Nanobody side chains at a helix and strand site on Protein pyrBI

This site on Protein pyrBI from Eubacteriales poses a problem of mixed chemistry. A helix, a strand and nearby loops place acidic and basic side chains among nonpolar ones, and a binder has to make up for the water it displaces from each charged group. All structures and binding effects described here come from computation, and none has been measured.

Target sequence: MRRITSACLLQTMRFDNLNGENPEQELEIYCKKLDMKKAAYAIEEKTVQPGGALVVKIKRQYNQYKTDGYLE

Starting nanobody (VHH): QLQLVESGGGLVQPGGSLRLSCAASGFKFSHFAMAWVRQPHGKGLEYIATINPVGSSTWYSDSVKGRFTISRDNAKNTLYLQMNSLKPEDTAMYYCAKTYWIIESDPSFQYKGQGTQVTVSS

Predicted starting complex, target first:
Amino acid sequence: MRRITSACLLQTMRFDNLNGENPEQELEIYCKKLDMKKAAYAIEEKTVQPGGALVVKIKRQYNQYKTDGYLE
Amino acid sequence: QLQLVESGGGLVQPGGSLRLSCAASGFKFSHFAMAWVRQPHGKGLEYIATINPVGSSTWYSDSVKGRFTISRDNAKNTLYLQMNSLKPEDTAMYYCAKTYWIIESDPSFQYKGQGTQVTVSS
């Protein structure tokens, strides 16, 4: 099996504003989960949609692999 | 072009307080974790505080925990360090830095400002 020496994930997420939820607060909760896992990440895009939902694209560390500048 | 400009340093007596600011431009400030790093004269760099992109999580080194507070205002692209109960050992050049590692013992960074001097002396 070939060894992975560096990696990152590019992940797009939607946070809806339904049922009294606050999309910005939900993003903060998600980031805290990454912080608790000691994962490196950076926000690539953050866009408020018509109707108030939030779409966020992040780059994040995958499974403790080195990120080698992929988060730039 | 990416710029980080630190300010707010100066000479202060032991037990005193200072508030450092870092003005950021040339990148999407709110998209990145930020850190305060210090360098005592003739010594290596020390990460002392970090804050995640949205400002909801922070980390402090044991040397400053309980005395210093990192914060950010993403609407103003500004990073802050409130320093209380200052000691002579806190004397150093202080830099803000763009980082990807919120809790790391040995991170590397490529982008820091020119620094602001803090001197704690009687």
């Amino acid at each position: 099996m070939r060894r992975i020496t560096s990696a990152c994930l590019l992940q797009t997420m939607r946070f809806d504003n339904l049922n009294g939820e606050n999309p910005e607060q939900e993003l903060e909760i998600y980031c805290k989960k990454l912080d608790m896992k000691k994962a490196a990440y950076a926000i690539e895009e953050k866009t408020v949609q018509p109707g108030g939902a939030l779409v966020v694209k992040i780059k994040r560390q995958y499974n403790q692999y080195k990120t080698d500048g992929y988060l730039e | 072009q990416l710029q980080l400009v630190e300010s707010g340093g100066g000479l202060v007596q032991p037990g005193g307080s200072l508030r450092l600011s870092c003005a950021a431009s040339g990148f999407k400030f709110s998209h990145f974790a930020m850190a305060w790093v210090r360098q005592p004269h003739g010594k290596g760099l020390e990460y002392i505080a970090t804050i995640n992109p949205v400002g909801s999580s922070t980390w402090y080194s044991d040397s400053v925990k309980g005395r210093f507070t990192i914060s950010r205002d993403n609407a103003k692209n500004t990073l802050y360090l409130q320093m209380n109960s200052l000691k002579p050992e806190d004397t150093a050049m202080y830099y803000c830095a763009k980082t990807y590692w919120i809790i790391e013992s040995d991170p590397s960074f490529q982008y820091k400002g020119q620094g602001t001097q803090v001197t704690v002396s009687s």

Numbering runs sequentially along each chain, without an antibody scheme. Each candidate changes the parent, meaning the best nanobody so far.

1. The first candidate changes Trp101 to Ile, replacing a ring that rests against target Ala40 and Gln61. Predicted affinity rises, and this becomes the parent. Ile101 lies along target Lys38, Ala39 and Ala40, suggesting that the smaller side chain fits this loop better.

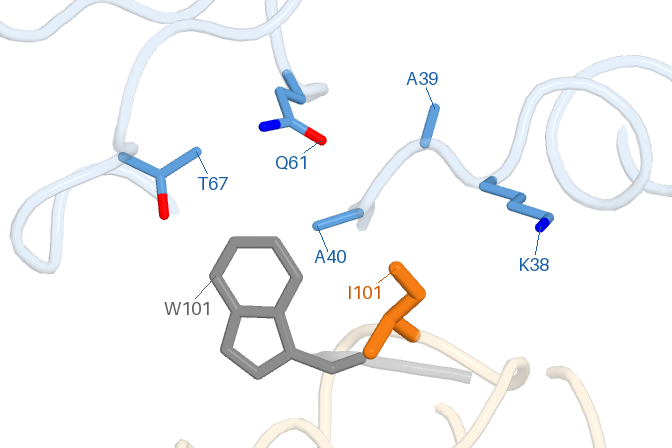
Trp101 (gray) to Ile (orange), with target Lys38, Ala39, Ala40 and Gln61 in blue. These views use one predicted model apiece and draw its polar contacts as dashes; the text goes by what most predictions agree on, which may be fewer bonds.

2. His31 to Ile alters a residue that touches target Ile43 and hydrogen bonds to its backbone, partly through its own backbone. The calculation strongly disfavors it. No reliable binding pose emerges, but a β-branched side chain may interfere with pairing against the target strand.

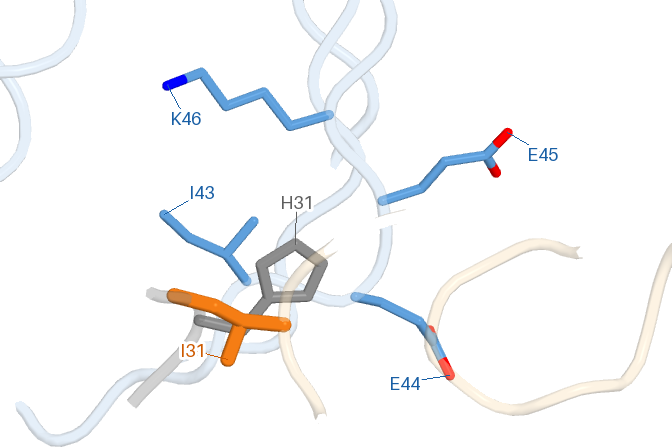
His31 to Ile, beside target Ile43 through Lys46.

3. Phe32 to Leu is paired with Tyr100 to Ile. Both original residues contact target Ala42, and Tyr100 also meets target Leu71 and Glu72 and forms a backbone hydrogen bond with Tyr41. Predicted affinity falls sharply. The complex cannot be modelled with confidence; lost aromatic packing is a plausible cause, though either change could be responsible.

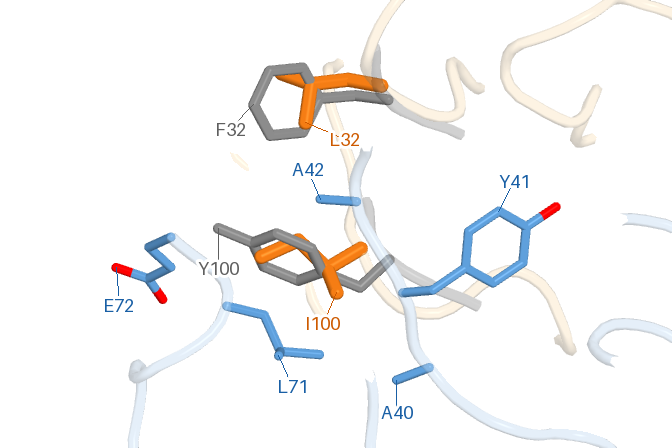
Phe32 to Leu and Tyr100 to Ile, with target Tyr41, Ala42, Leu71 and Glu72.

4. Val54 to Lys replaces a side chain lying against Leu27, Glu28 and Cys31 of the target helix. The predicted effect is strongly negative, with no dependable pose. Despite the nearby glutamate, this patch probably offers too little compensation for burying a charge.

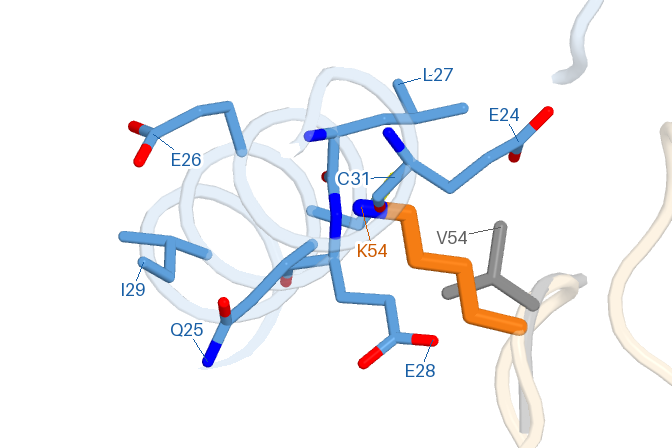
Val54 to Lys, laid onto the parent's pose near target Leu27, Glu28 and Cys31.

5. Ser57 to Arg comes with Ile103 to Leu. The serine hydrogen bonds to target Asp35, and the isoleucine touches target Lys38. The modelled interaction gets much weaker, and the nanobody's placement becomes uncertain. Arginine may be too long to replace serine's close hydrogen bond, but the two changes are not separated.

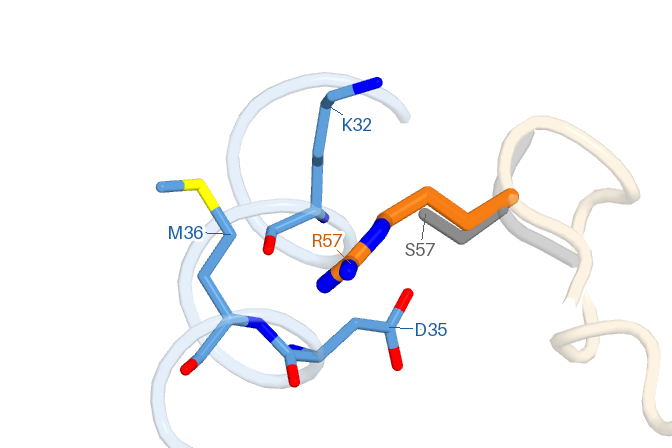
Ser57 to Arg, laid onto the parent's pose near target Lys32, Asp35 and Met36.

6. Asn52 to Ile changes another hydrogen bond partner of target Asp35. Predicted affinity falls steeply, leaving no trustworthy pose. Isoleucine's side chain cannot donate a hydrogen bond, so it likely covers the carboxylate without satisfying it.

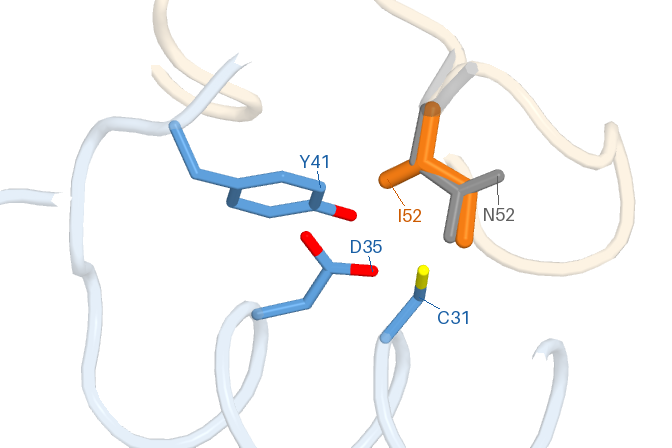
Asn52 to Ile, laid onto the parent's pose near target Cys31, Asp35 and Tyr41.

7. Val54 to Phe revisits the contact with target Leu27, Glu28 and Cys31. The calculation favors it, and it is carried forward. The ring keeps those neighbors and reaches target Ile43, probably filling the patch more completely. Binder Ser56 and Ser57 gain hydrogen bonds to target Glu28 and Lys32 respectively, and binder Trp59 meets target Asp35, although some packing elsewhere is lost.

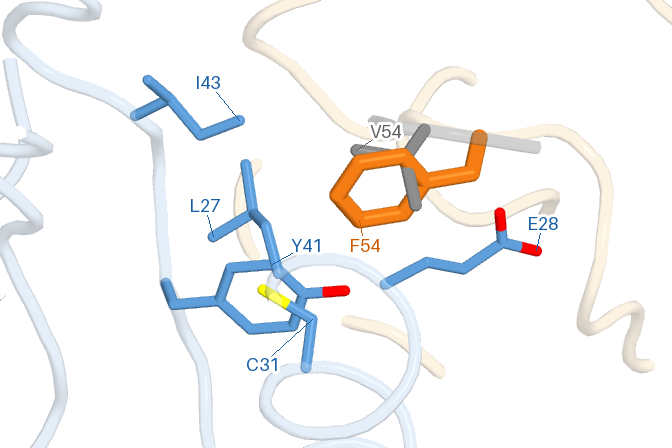
Val54 to Phe, with target Leu27, Glu28, Cys31 and Ile43.

8. Ile102 to Tyr enlarges a residue that only grazes target Asp35. The predicted effect is negative, so isoleucine stays. The tyrosine leans on target Lys38 instead, a shift that does not by itself explain the result.

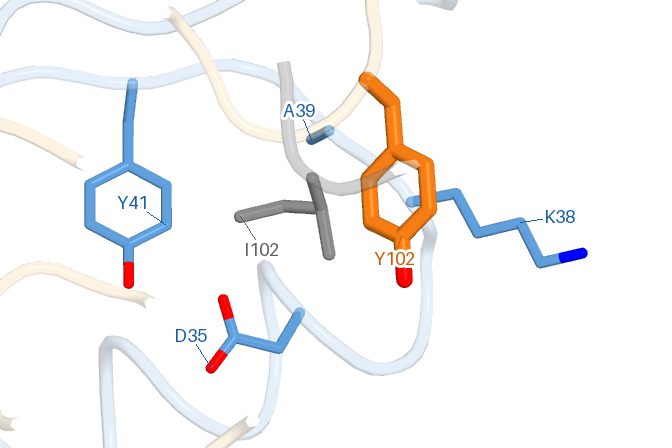
Ile102 to Tyr, with target Asp35, Lys38, Ala39 and Tyr41.

9. His31 to Tyr is combined with Gln110 to Ser. The histidine hydrogen bonds to target Ile43, while the glutamine just brushes target Glu72. The modelled interaction gets stronger, and both changes enter the parent. Tyr31 keeps the backbone pairing and extends to target Glu44 and Lys46, whereas Ser110 makes no lasting contact. Binder Tyr100 gains a hydrogen bond to target Glu72, while several contacts that arrived with Phe54 disappear. Broader coverage of the strand may explain the gain, but neither change is tested alone.

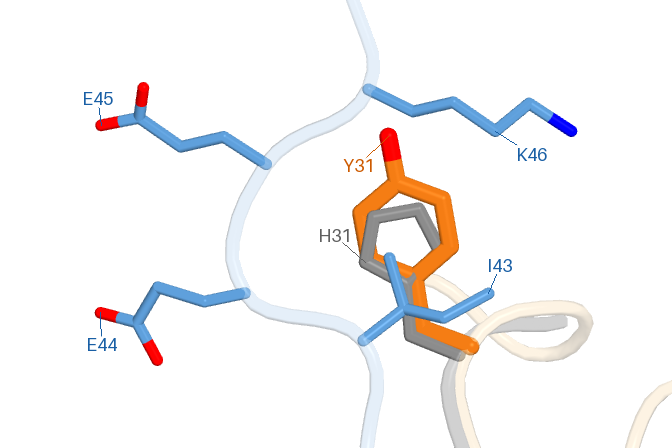
His31 to Tyr, beside target Ile43 through Lys46.

10. Phe54 to Arg swaps the ring covering target Leu27, Glu28 and Cys31 for a basic side chain. This is heavily disfavored by the calculation, which finds no convincing pose. Together with the lysine result, it suggests that the patch tolerates positive charge poorly.

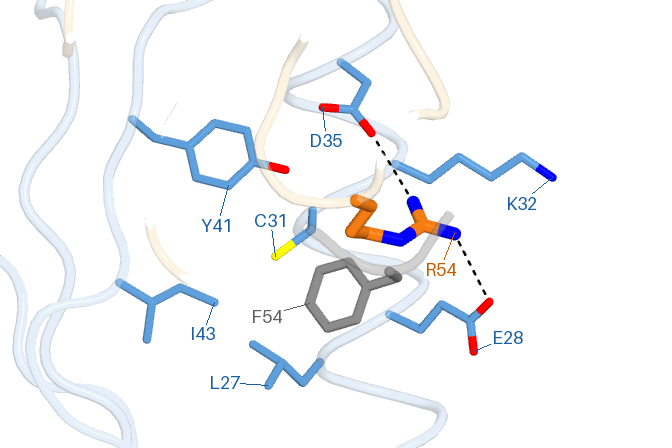
Phe54 to Arg, with target Leu27, Glu28, Cys31 and their neighbors.

11. Phe32 to Lys replaces the ring resting on target Ala42. Predicted affinity falls, and the parent stands. Binder Lys32 forms a salt bridge with target Glu44, and binder Ser57 regains its hydrogen bond to the target's own Lys32. These polar gains apparently do not repay the lost nonpolar contact.

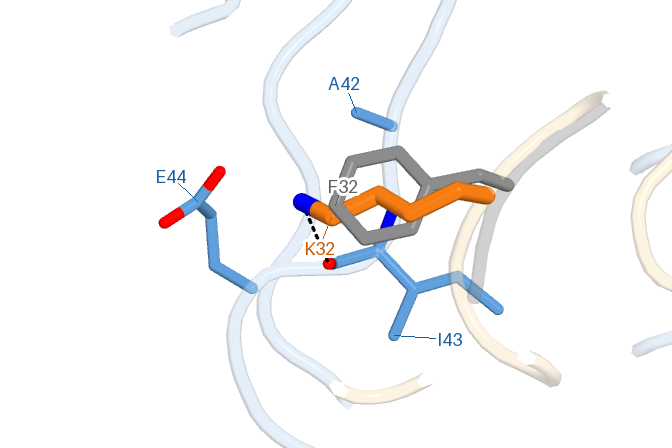
Phe32 to Lys, with target Ala42, Ile43 and Glu44.

12. Tyr31 to Trp accompanies Ile101 to Trp. The tyrosine covers target Ile43, Glu44 and Lys46, and the isoleucine covers target Lys38 through Ala40. The pair is disfavored by the calculation. Trp31 adds target Glu45 and Trp101 hydrogen bonds to the backbone of target Asp35, but the loop packing at 101 is lost, as is binder Tyr100's bond to target Glu72. Candidate 1 points to Trp101 as a likely contributor, leaving the effect of Trp31 unclear.

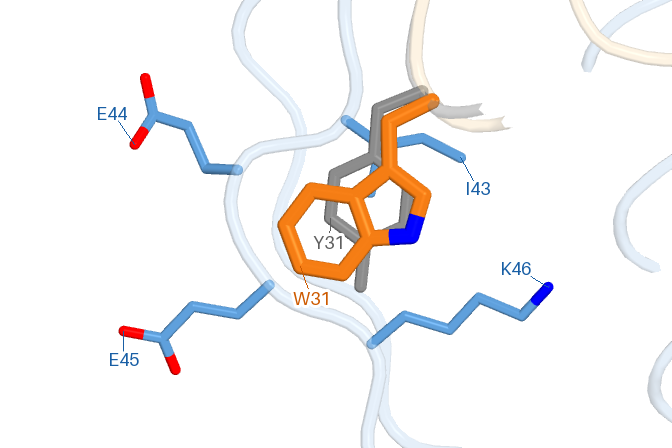
Tyr31 to Trp, beside target Ile43 through Lys46.

13. Phe54 to Tyr is joined by Ser56 to Arg. The phenylalanine sits on target Leu27, Glu28 and Cys31, and the serine hydrogen bonds to that glutamate. Predicted affinity is essentially unchanged, so the parent is kept. Tyr54 retains the packing and adds a hydrogen bond to target Glu24, while Arg56 forms a salt bridge with target Glu28. The new bonds may only repay the cost of shedding water, or the changes may offset each other.

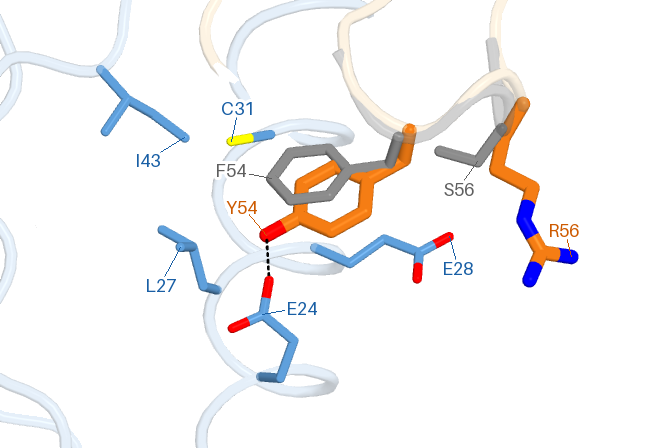
Phe54 to Tyr and Ser56 to Arg, with target Glu24, Leu27, Glu28 and Cys31.

14. Ile103 to Val shortens a side chain in marginal contact with target Lys38. The predicted effect is about neutral, and isoleucine is retained. Valine settles against the same lysine, so the extra carbon seems to matter little.

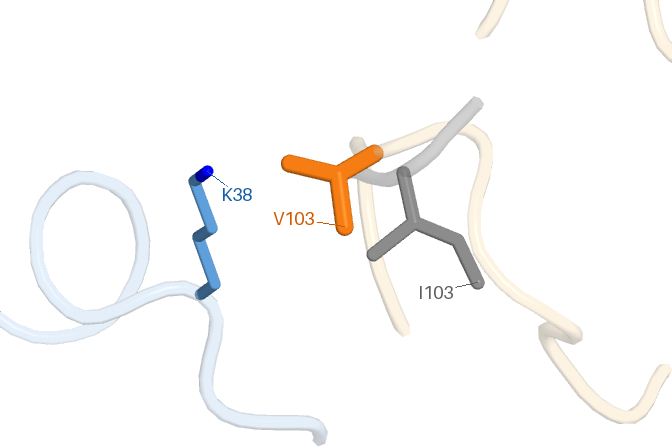
Ile103 to Val, beside target Lys38.

15. Tyr31 to Leu and Ile101 to Leu alter the contacts with the target strand (Ile43, Glu44, Lys46) and loop (Lys38 through Ala40), respectively. The modelled interaction gets weaker. Leu101 keeps the loop contacts, but Leu31 touches only target Ile43 and loses the backbone hydrogen bond. Binder Phe32 also leaves target Ala42, and Tyr100 loses its bond to target Glu72. This pattern casts suspicion on position 31 without isolating it.

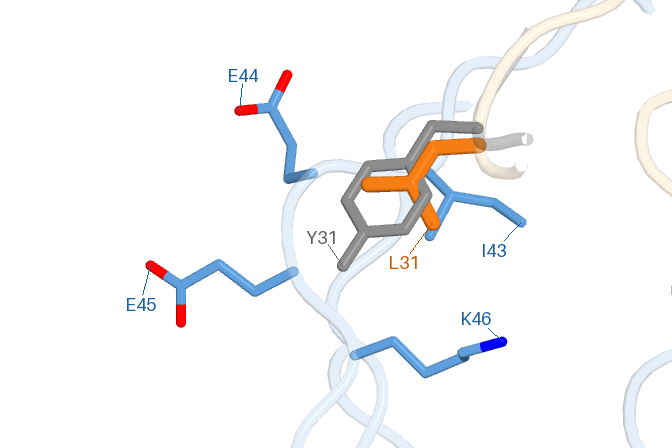
Tyr31 to Leu, beside target Ile43 through Lys46.

16. Phe54 to Val puts the starting residue in place of the ring on target Leu27, Glu28 and Cys31. Predicted affinity falls. Valine here misses Leu27, and the hydrogen bonds from binder Ser56 and Tyr100 to target Glu28 and Glu72 vanish. As in candidate 7, the larger ring appears to support contacts beyond its own.

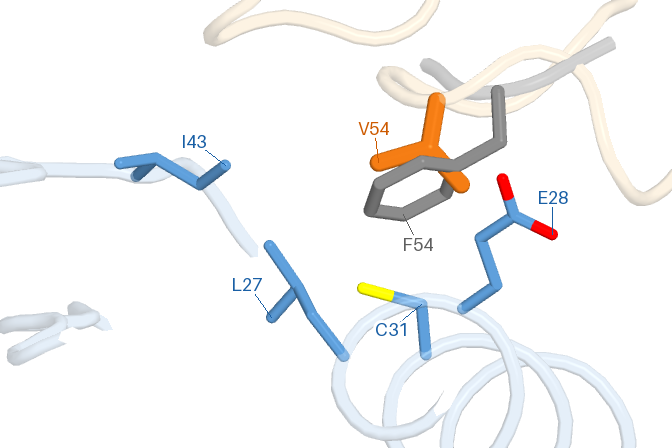
Phe54 to Val, with target Leu27, Glu28, Cys31 and Ile43.

The best design overall is candidate 9, which carries His31 to Tyr, Val54 to Phe, Trp101 to Ile and Gln110 to Ser. The calculation favors it over the start by a wide margin and models its interface with confidence.

Final sequence: QLQLVESGGGLVQPGGSLRLSCAASGFKFSYFAMAWVRQPHGKGLEYIATINPFGSSTWYSDSVKGRFTISRDNAKNTLYLQMNSLKPEDTAMYYCAKTYIIIESDPSFSYKGQGTQVTVSS

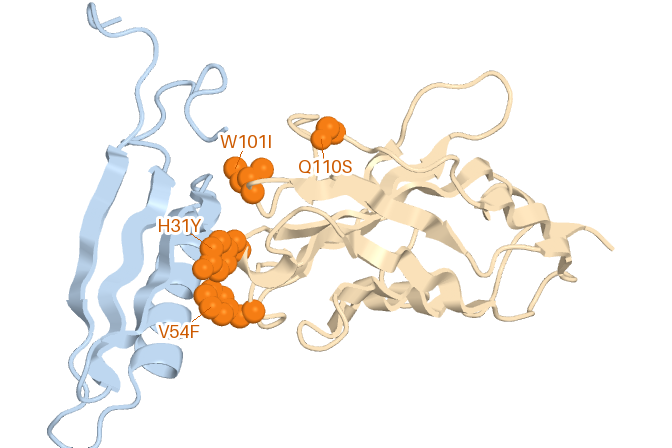
The final complex, with the target pale blue, the nanobody pale orange and side chains that differ from the start as orange spheres.

Against the target helix, the predictions favor an aromatic ring at binder position 54 over Leu27 and Cys31. Small polar residues surround it: binder Asn52 and Ser57 bond to target Asp35, and Ser56 to target Glu28. Along the strand, the favored design uses binder Tyr31 and Tyr100 to pair with the backbone of target Ile43 and Tyr41, with Phe32 covering target Ala42. Near the Lys38 loop of the target, isoleucine is preferred to the large rings tried at binder positions 101 and 102, while 103 accepts isoleucine or valine.

The predictions argue against positive charge at binder positions 32 and 54, and against isoleucine at 31 or 52. A new salt bridge is not enough reason to keep a change, since neither candidate that forms one improves predicted affinity.